User: The target is 1-acyl-sn-glycerol-3-phosphate acyltransferase from an Actinomycetota bacterium.

Target sequence: MADKPKPGIGRVALQSGAVVVPVAIYGSQKVRNWKKLQAPKVRVSFGEPLRYEIVADPTREQQQAVADEIFAEIKALYAELEASAKS

Starting minibinder: DDKNVLLVAILIFEKDGKRYIRISFYDKDDNLLASRTAEVSKNNPIANKLLNGKTVDFKIKFDGDTLSFTADGDGDDDPDVFDASEYEID

Predicted starting complex, target first:
Amino acid sequence: MADKPKPGIGRVALQSGAVVVPVAIYGSQKVRNWKKLQAPKVRVSFGEPLRYEIVADPTREQQQAVADEIFAEIKALYAELEASAKS
Amino acid sequence: DDKNVLLVAILIFEKDGKRYIRISFYDKDDNLLASRTAEVSKNNPIANKLLNGKTVDFKIKFDGDTLSFTADGDGDDDPDVFDASEYEID
Repeated sequence: MADKPKPGIGRVALQSGAVVVPVAIYGSQKVRNWKKLQAPKVRVSFGEPLRYEIVADPTREQQQAVADEIFAEIKALYAELEASAKS
Repeated sequence: DDKNVLLVAILIFEKDGKRYIRISFYDKDDNLLASRTAEVSKNNPIANKLLNGKTVDFKIKFDGDTLSFTADGDGDDDPDVFDASEYEID
């Protein structure tokens, strides 16, 4: 609990009006999807683009909320990739 | 301890009439591992597809301790969006 992620990505997204594409990358897959267990082939999953209105001076709460949303999407993608790799 | 996973955020934004892509890499604990920003052409097909929510084909090469991203907008194209060689994966 003491090492919460900093809301920096939320600040950047809000101040720049960036479109944020969450991405998860998982290492080599084994078993059913790939019979060859060779040099690692990574799996990539892209999420829906997240769009934010520009806020030139976002509050700490706004920055944290955006950062939390972005990381939640990325971690959901990762969980799906991990589950696929292990099932 | 799972060194095979990366969390990535791709930011596409414009500043002073120019378009930029920033790729930020995070571990599972949301610690920033590496970040790179590069200017791209507004005609860059990878950025345009990402902005429109379209699927982009990536070739990802892991070469021991270096992870390279190469986005391919079309078959014969050799797009060089970003090189994550600064990030050590181990």

Expert: All structures and binding effects here are computed, not measured.

User: The first trial changes the binder's L to M at position 7 and F to S at position 62. What happens?

Expert: L7, on the first strand, rests against target I74, K75 and Y78; F62 has no steady contact. Computed binding goes down. M7 loses Y78, suggesting leucine fits this helix face better, though S62, which only grazes target L37, may contribute.

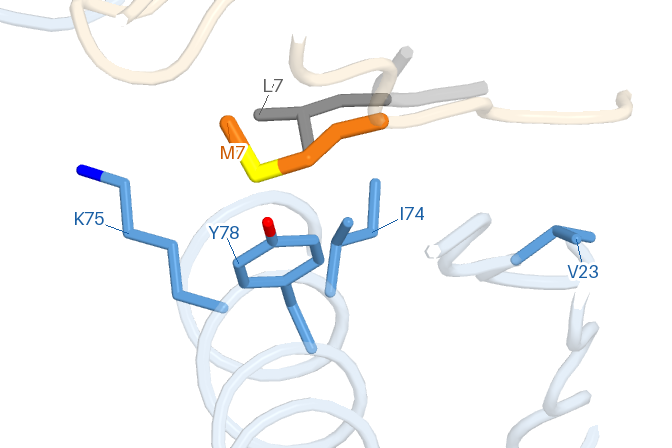
L to M at position 7 near target I74, K75 and Y78, with the old side chain gray, the new orange and target residues blue. Only one of the repeated predictions is pictured each time, with dashes for its possible hydrogen bonds; the text goes by what most predictions agree on, which may be fewer bonds.

User: What about L to Q at position 11 and F to Y at position 62?

Expert: L11 sits among target I9, V12, A18 and V20, while F62 has no regular partner. This is a far poorer predicted binder, with no reliable pose. A polar amide probably suits that greasy patch badly.

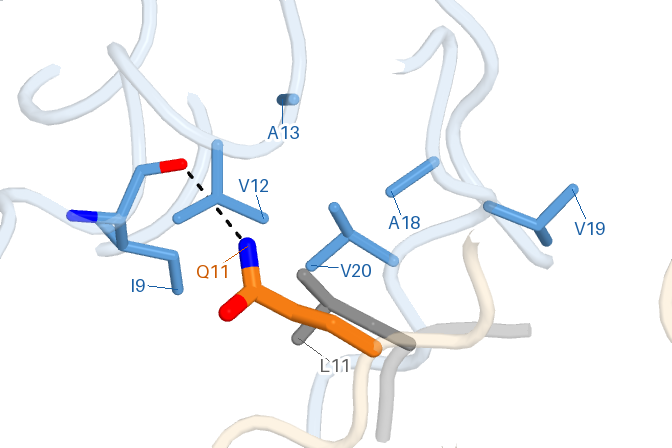
L to Q at position 11, near target I9, V12, A18 and V20.

User: And L to F at position 6 with L to I at position 7?

Expert: L6 pairs backbones with target I25 and touches its side chain; L7 meets the target helix. Computed binding falls steeply, leaving the placement uncertain. Added bulk or altered branching could disturb this strand.

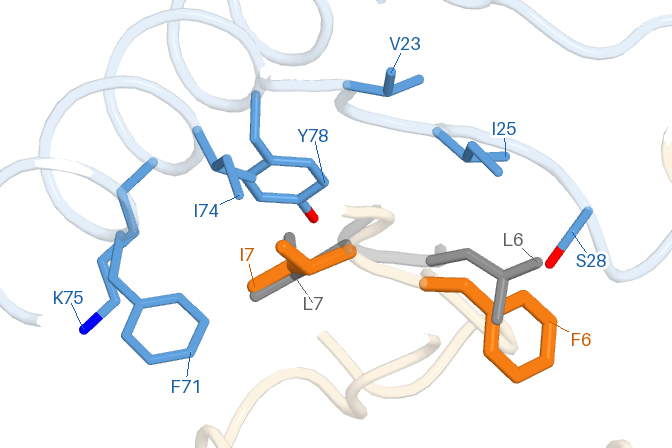
L to F at position 6 and L to I at position 7, near target I25, I74 and Y78.

User: F to Y at position 13 and D to W at position 30?

Expert: F13 touches target S16 and A18. Loop residue D30 contacts target P5 and F71 and salt-bridges K75. Computed binding holds about level, so the start remains the working design. Y13 keeps the same partners, and W30 lies against target F71, I74 and K75, perhaps offsetting the lost salt bridge.

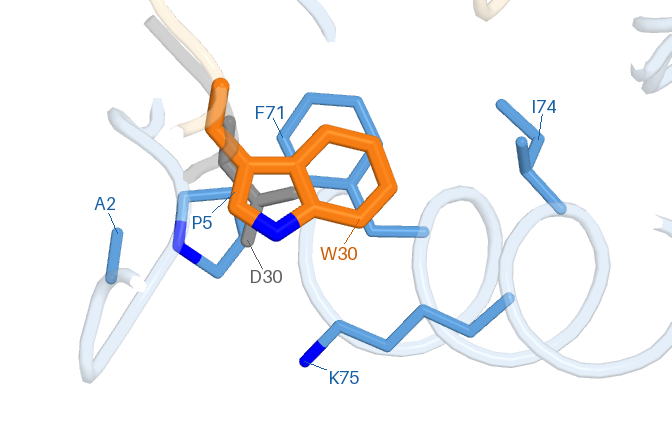
D to W at position 30, near target F71, I74 and K75.

User: How about L to N at position 11 and L to Y at position 51?

Expert: L11 occupies the greasy patch; helix residue L51 touches target V19 and hydrogen-bonds through backbone to R51. The result is a much poorer predicted binder without a dependable pose. Polarity at 11 is again suspect, though tyrosine's bulk may matter too.

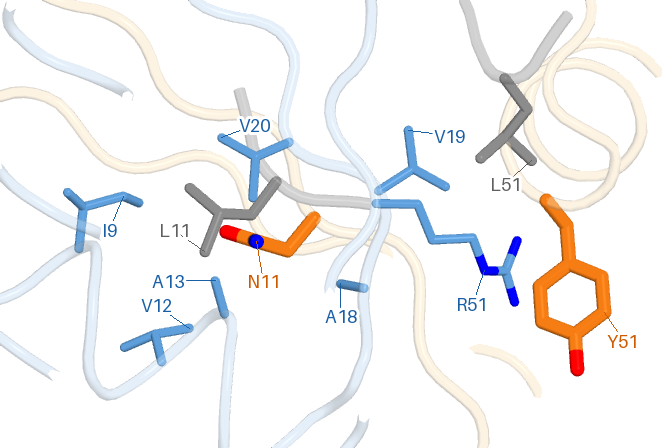
L to N at position 11 and L to Y at position 51, near target V12, V19, V20 and R51.

User: D to E at position 30 and F to Y at position 69?

Expert: D30 pairs with target K75, and strand residue F69 touches target I25. Computed binding goes up, making this the working design. E30 keeps the salt bridge and also lies along K75, plausibly through its longer reach. Y69 has no steady contact, but its share cannot be separated.

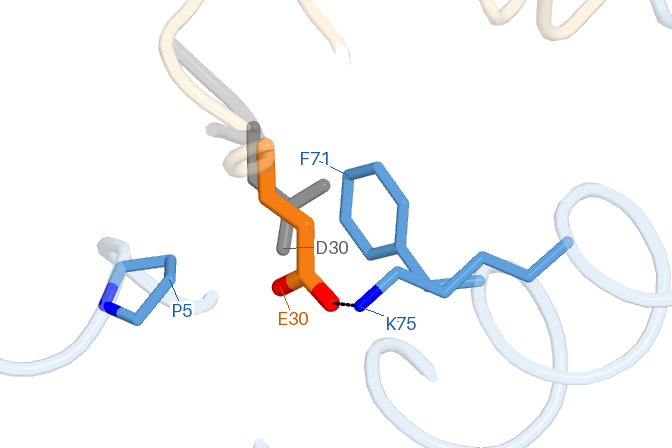
D to E at position 30, near target P5, F71 and K75.

User: N to Y at position 4 and V to N at position 5?

Expert: Just before the first strand, N4 touches target Y26 and pairs backbones with G27; V5 contacts target Y26 and Y78. This is a better predicted binder, and both swaps carry forward. Y4 keeps the backbone bond and reaches target P40 and V42. N5 retains its neighbors and hydrogen-bonds to target G27's backbone. Either addition could help.

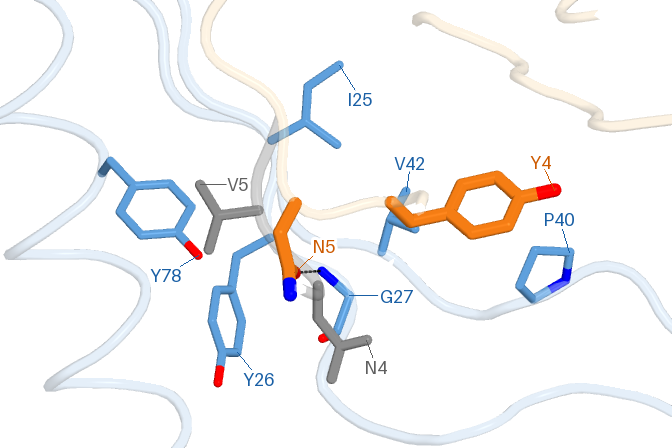
N to Y at position 4 and V to N at position 5 near target G27, V42 and Y78, with the old binder laid onto the new pose.

User: Y to D at position 26 and T to S at position 55?

Expert: The binder's Y26, on its second strand, touches target F71; loop residue T55 touches target F46. Computed binding drops sharply. D26 still meets F71, but a carboxylate is probably a poor partner for that ring. S55 lets go of F46, and binder Y4 loses target P40 and V42.

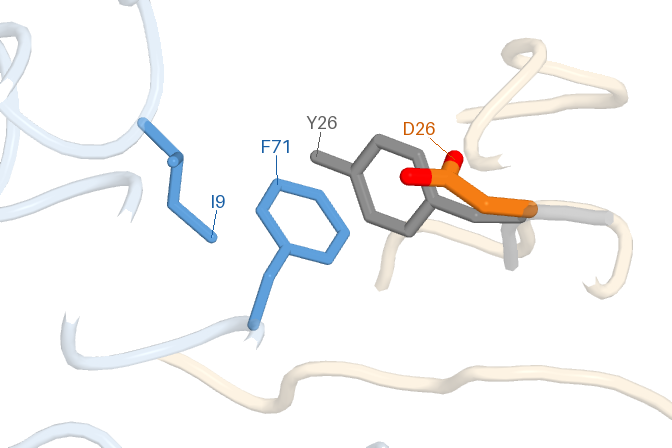
Y to D at position 26, near target I9 and F71.

User: What if we revert N to V at position 5 and E to D at position 30?

Expert: N5 bonds to target G27, and E30 contacts target K6, F71 and K75. Computed binding goes down. V5 loses target G27 and Y26, while D30 keeps the salt bridge but touches less. That supports at least one of the earlier swaps.

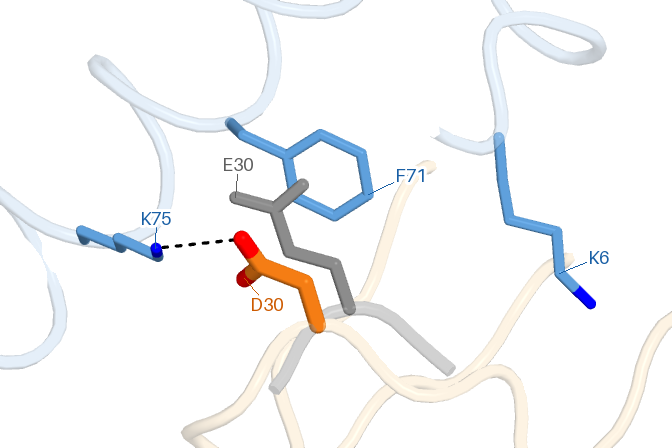
E to D at position 30, near target K6, F71 and K75.

User: I to F at position 12 and L to F at position 51?

Expert: I12 pairs backbones with target V19, which L51 also touches. The pair makes a far poorer predicted binder. F12 adds target V21, but F51 only brushes V19 and loses the R51 bond, and binder T55 and V56 leave target F46. The rings may crowd this corner.

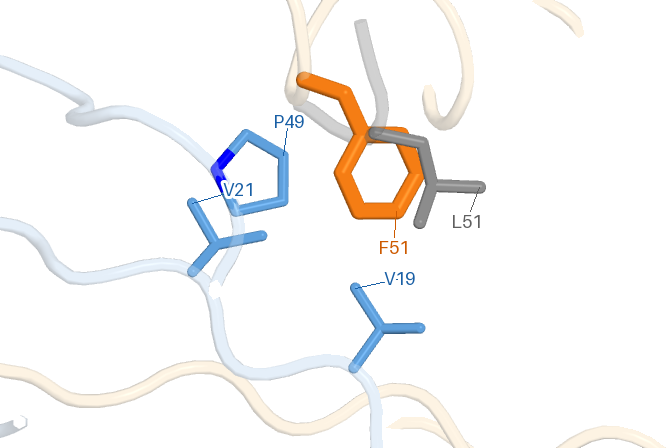
L to F at position 51 near target V19, V21 and P49, with the old binder laid onto the new pose.

User: I to P at position 12 and I to E at position 60?

Expert: I12 bonds to target V19, and strand residue I60 leans on target I25. Computed binding plunges, and no trustworthy pose emerges. Proline lacks the backbone NH used in strand pairing, and glutamate brings charge to a nonpolar contact; either could be responsible.

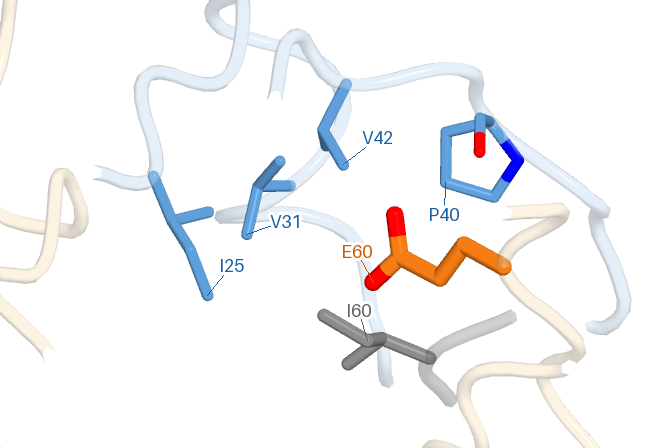
I to E at position 60, near target I25, V31, P40 and V42.

User: E to M at position 30 and T to Y at position 55?

Expert: E30 salt-bridges target K75; T55 touches target F46. This is a poorer predicted binder. Y55 keeps F46, and M30 spreads over target D3, K4, P5, F71 and K75 without the salt bridge. Charge may matter, although tryptophan was tolerated here earlier.

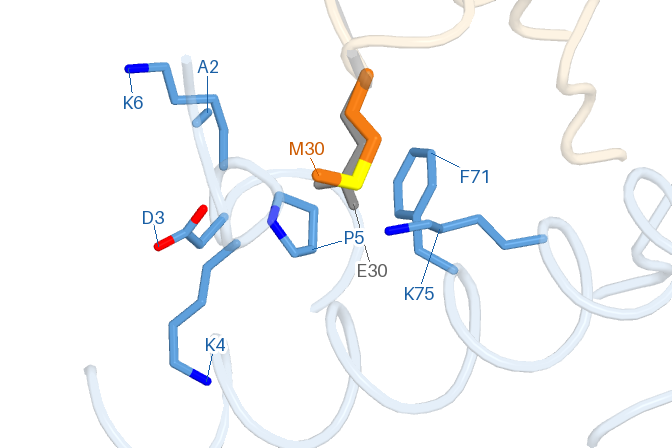
E to M at position 30, near target P5, F71 and K75.

User: L to I at position 6 and L to W at position 11?

Expert: L6 touches target I25, and L11 fills the patch around target V12. Computed binding goes far down. I6 keeps only its backbone bond. W11 adds target A13, but binder F13 loses target S16 and binder Y4 shifts, suggesting that tryptophan may be too large.

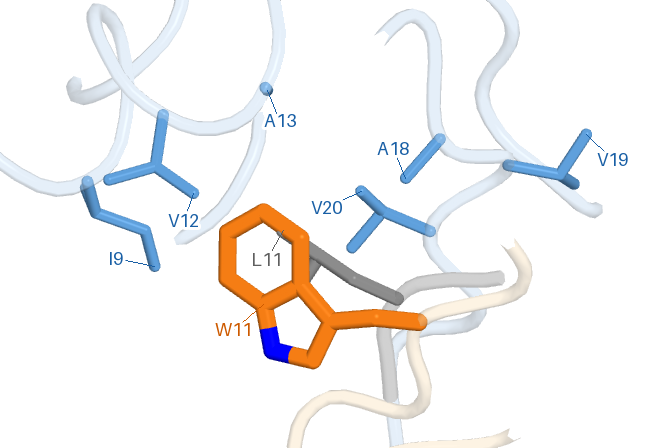
L to W at position 11, near target I9, V12, A13, A18 and V20.

User: Y to F at position 26 and L to S at position 51?

Expert: Binder Y26 meets target F71; L51 contacts target V19 and R51. Computed binding is essentially unchanged, and the working design stays. F26 keeps F71, so the hydroxyl looks dispensable. S51 loses V19 but retains the backbone bond, suggesting small side chains fit here.

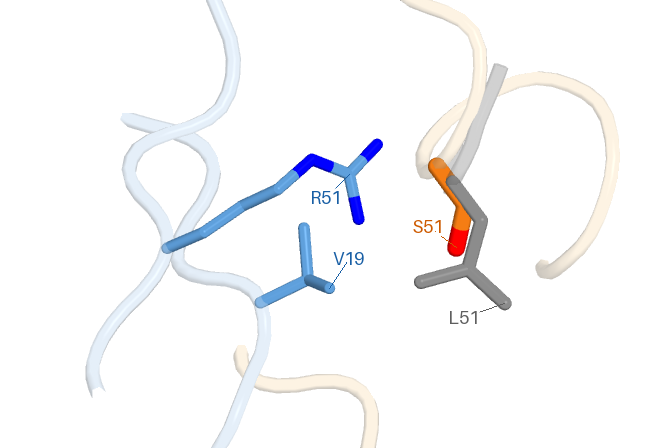
L to S at position 51, near target V19 and R51.

User: N to Q at position 31, alone?

Expert: This loop residue has no lasting target contact. Computed binding stays about the same, and the swap is not kept. Q31 finds no steady partner either.

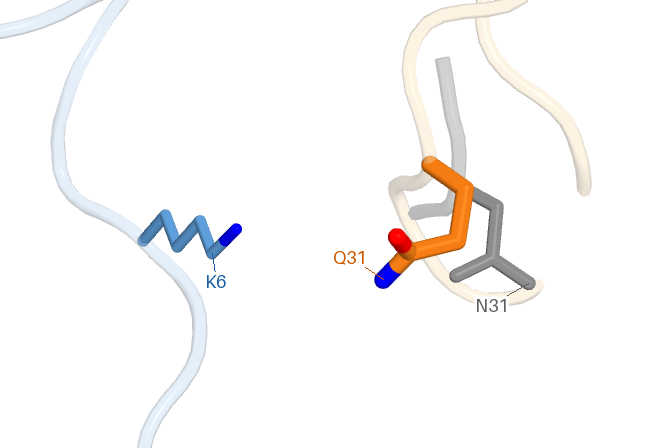
N to Q at position 31, near target K6.

User: L to I at position 7 and L to M at position 50?

Expert: L7 contacts target I74, K75 and Y78; helix residue L50 contacts target V21 and F46. This is a much poorer predicted binder, with no convincing pose. Both trials with I7 end this way, hinting that branching near the backbone fits badly, though neither isolates it.

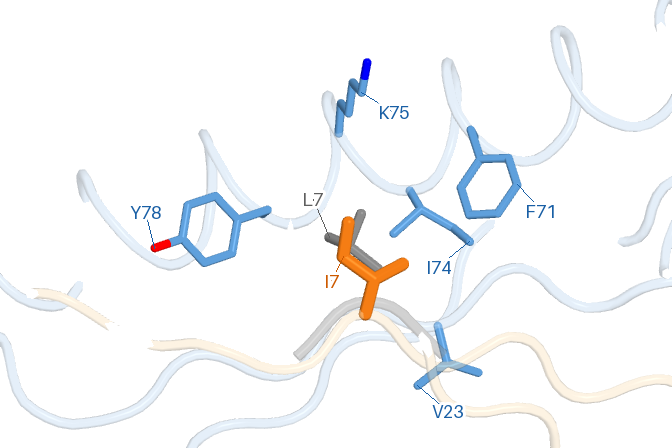
L to I at position 7, near target F71, I74, K75 and Y78.

User: D to S at position 1 and E to V at position 88?

Expert: Both lie near the binder's ends, without steady target contacts. Computed binding rises, and this becomes the working design. Each swap removes a negative charge, but neither gains a partner, so contacts don't explain the result.

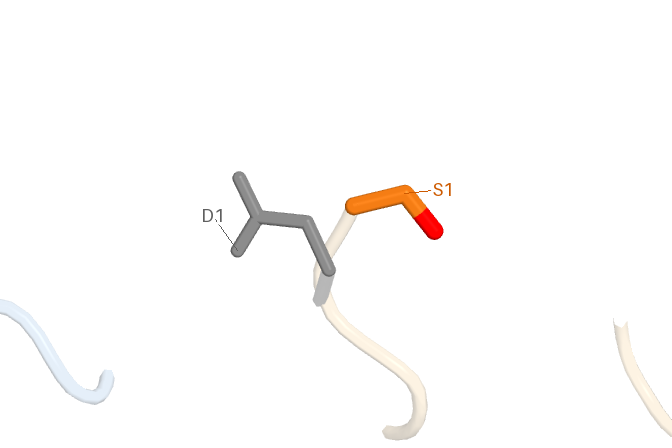
D to S at position 1, with no target residue close enough to draw.

User: Y to W at position 4 and V to Y at position 8?

Expert: Y4 bonds to target G27 and touches P40 and V42; V8 pairs with target V23 and touches V23 and I25. Computed binding falls a long way. W4 loses its hold, only skimming target I25 to G27. Y8 keeps its partners, but binder L6, T55 and V56 lose packing, possibly through crowding.

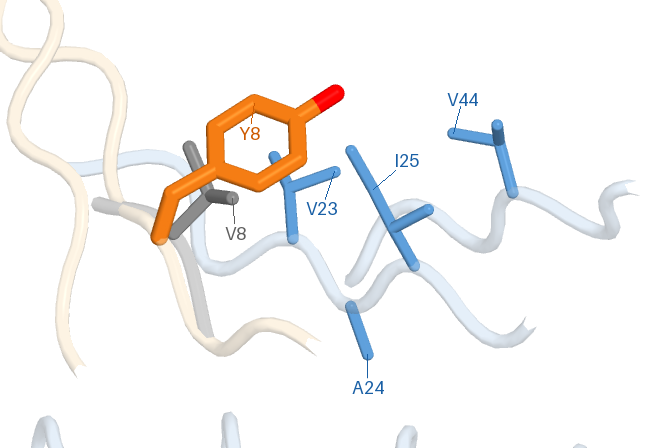
V to Y at position 8, near target V23, A24, I25 and V44.

User: A to M at position 71?

Expert: This strand residue has no steady target contact. The swap gives a better predicted binder and is kept. M71 has no steady contact either, but binder F58 gains target V23, so methionine may act indirectly by adjusting the binder's packing.

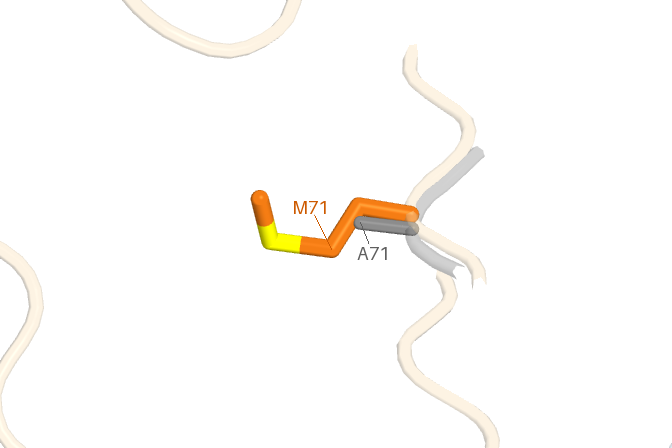
A to M at position 71, with no target residue close enough to draw.

User: Which design is best overall, and what does this target want?

Expert: That last working design, a far better predicted binder than the start: SDKYNLLVAILIFEKDGKRYIRISFYDKDENLLASRTAEVSKNNPIANKLLNGKTVDFKIKFDGDTLSYTMDGDGDDDPDVFDASEYVID

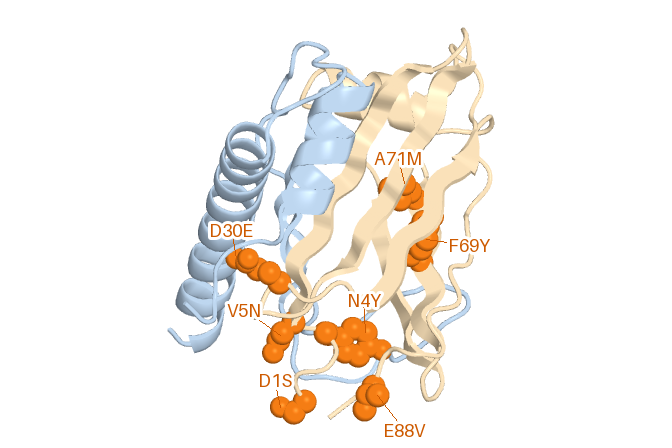
The final complex, with the target pale blue, the binder pale orange and side chains that differ from the start as orange spheres.

The predictions favor a binder strand whose positions 4, 6, 8, 10 and 12 pair backbones with target G27, I25, V23, V21 and V19. Its side chains are mostly medium-sized and nonpolar, notably L7 against target I74, K75 and Y78, and L11 among target I9, V12, A18 and V20.

Around it, they favor binder Y4 by target V42, N5 bonding to target G27, an aromatic at 26 against target F71, and E30 paired with target K75. Binder L50, F58 and I60 cover the nonpolar surface around target V21, I25 and F46, and M71 seems to help indirectly.

Most swaps came in pairs, so the cautions are tentative: avoid proline in the pairing strand, isoleucine or methionine at 7, polar or very large residues at 11, acids at 26 or 60, and added rings at 6, 8, 12 or 51.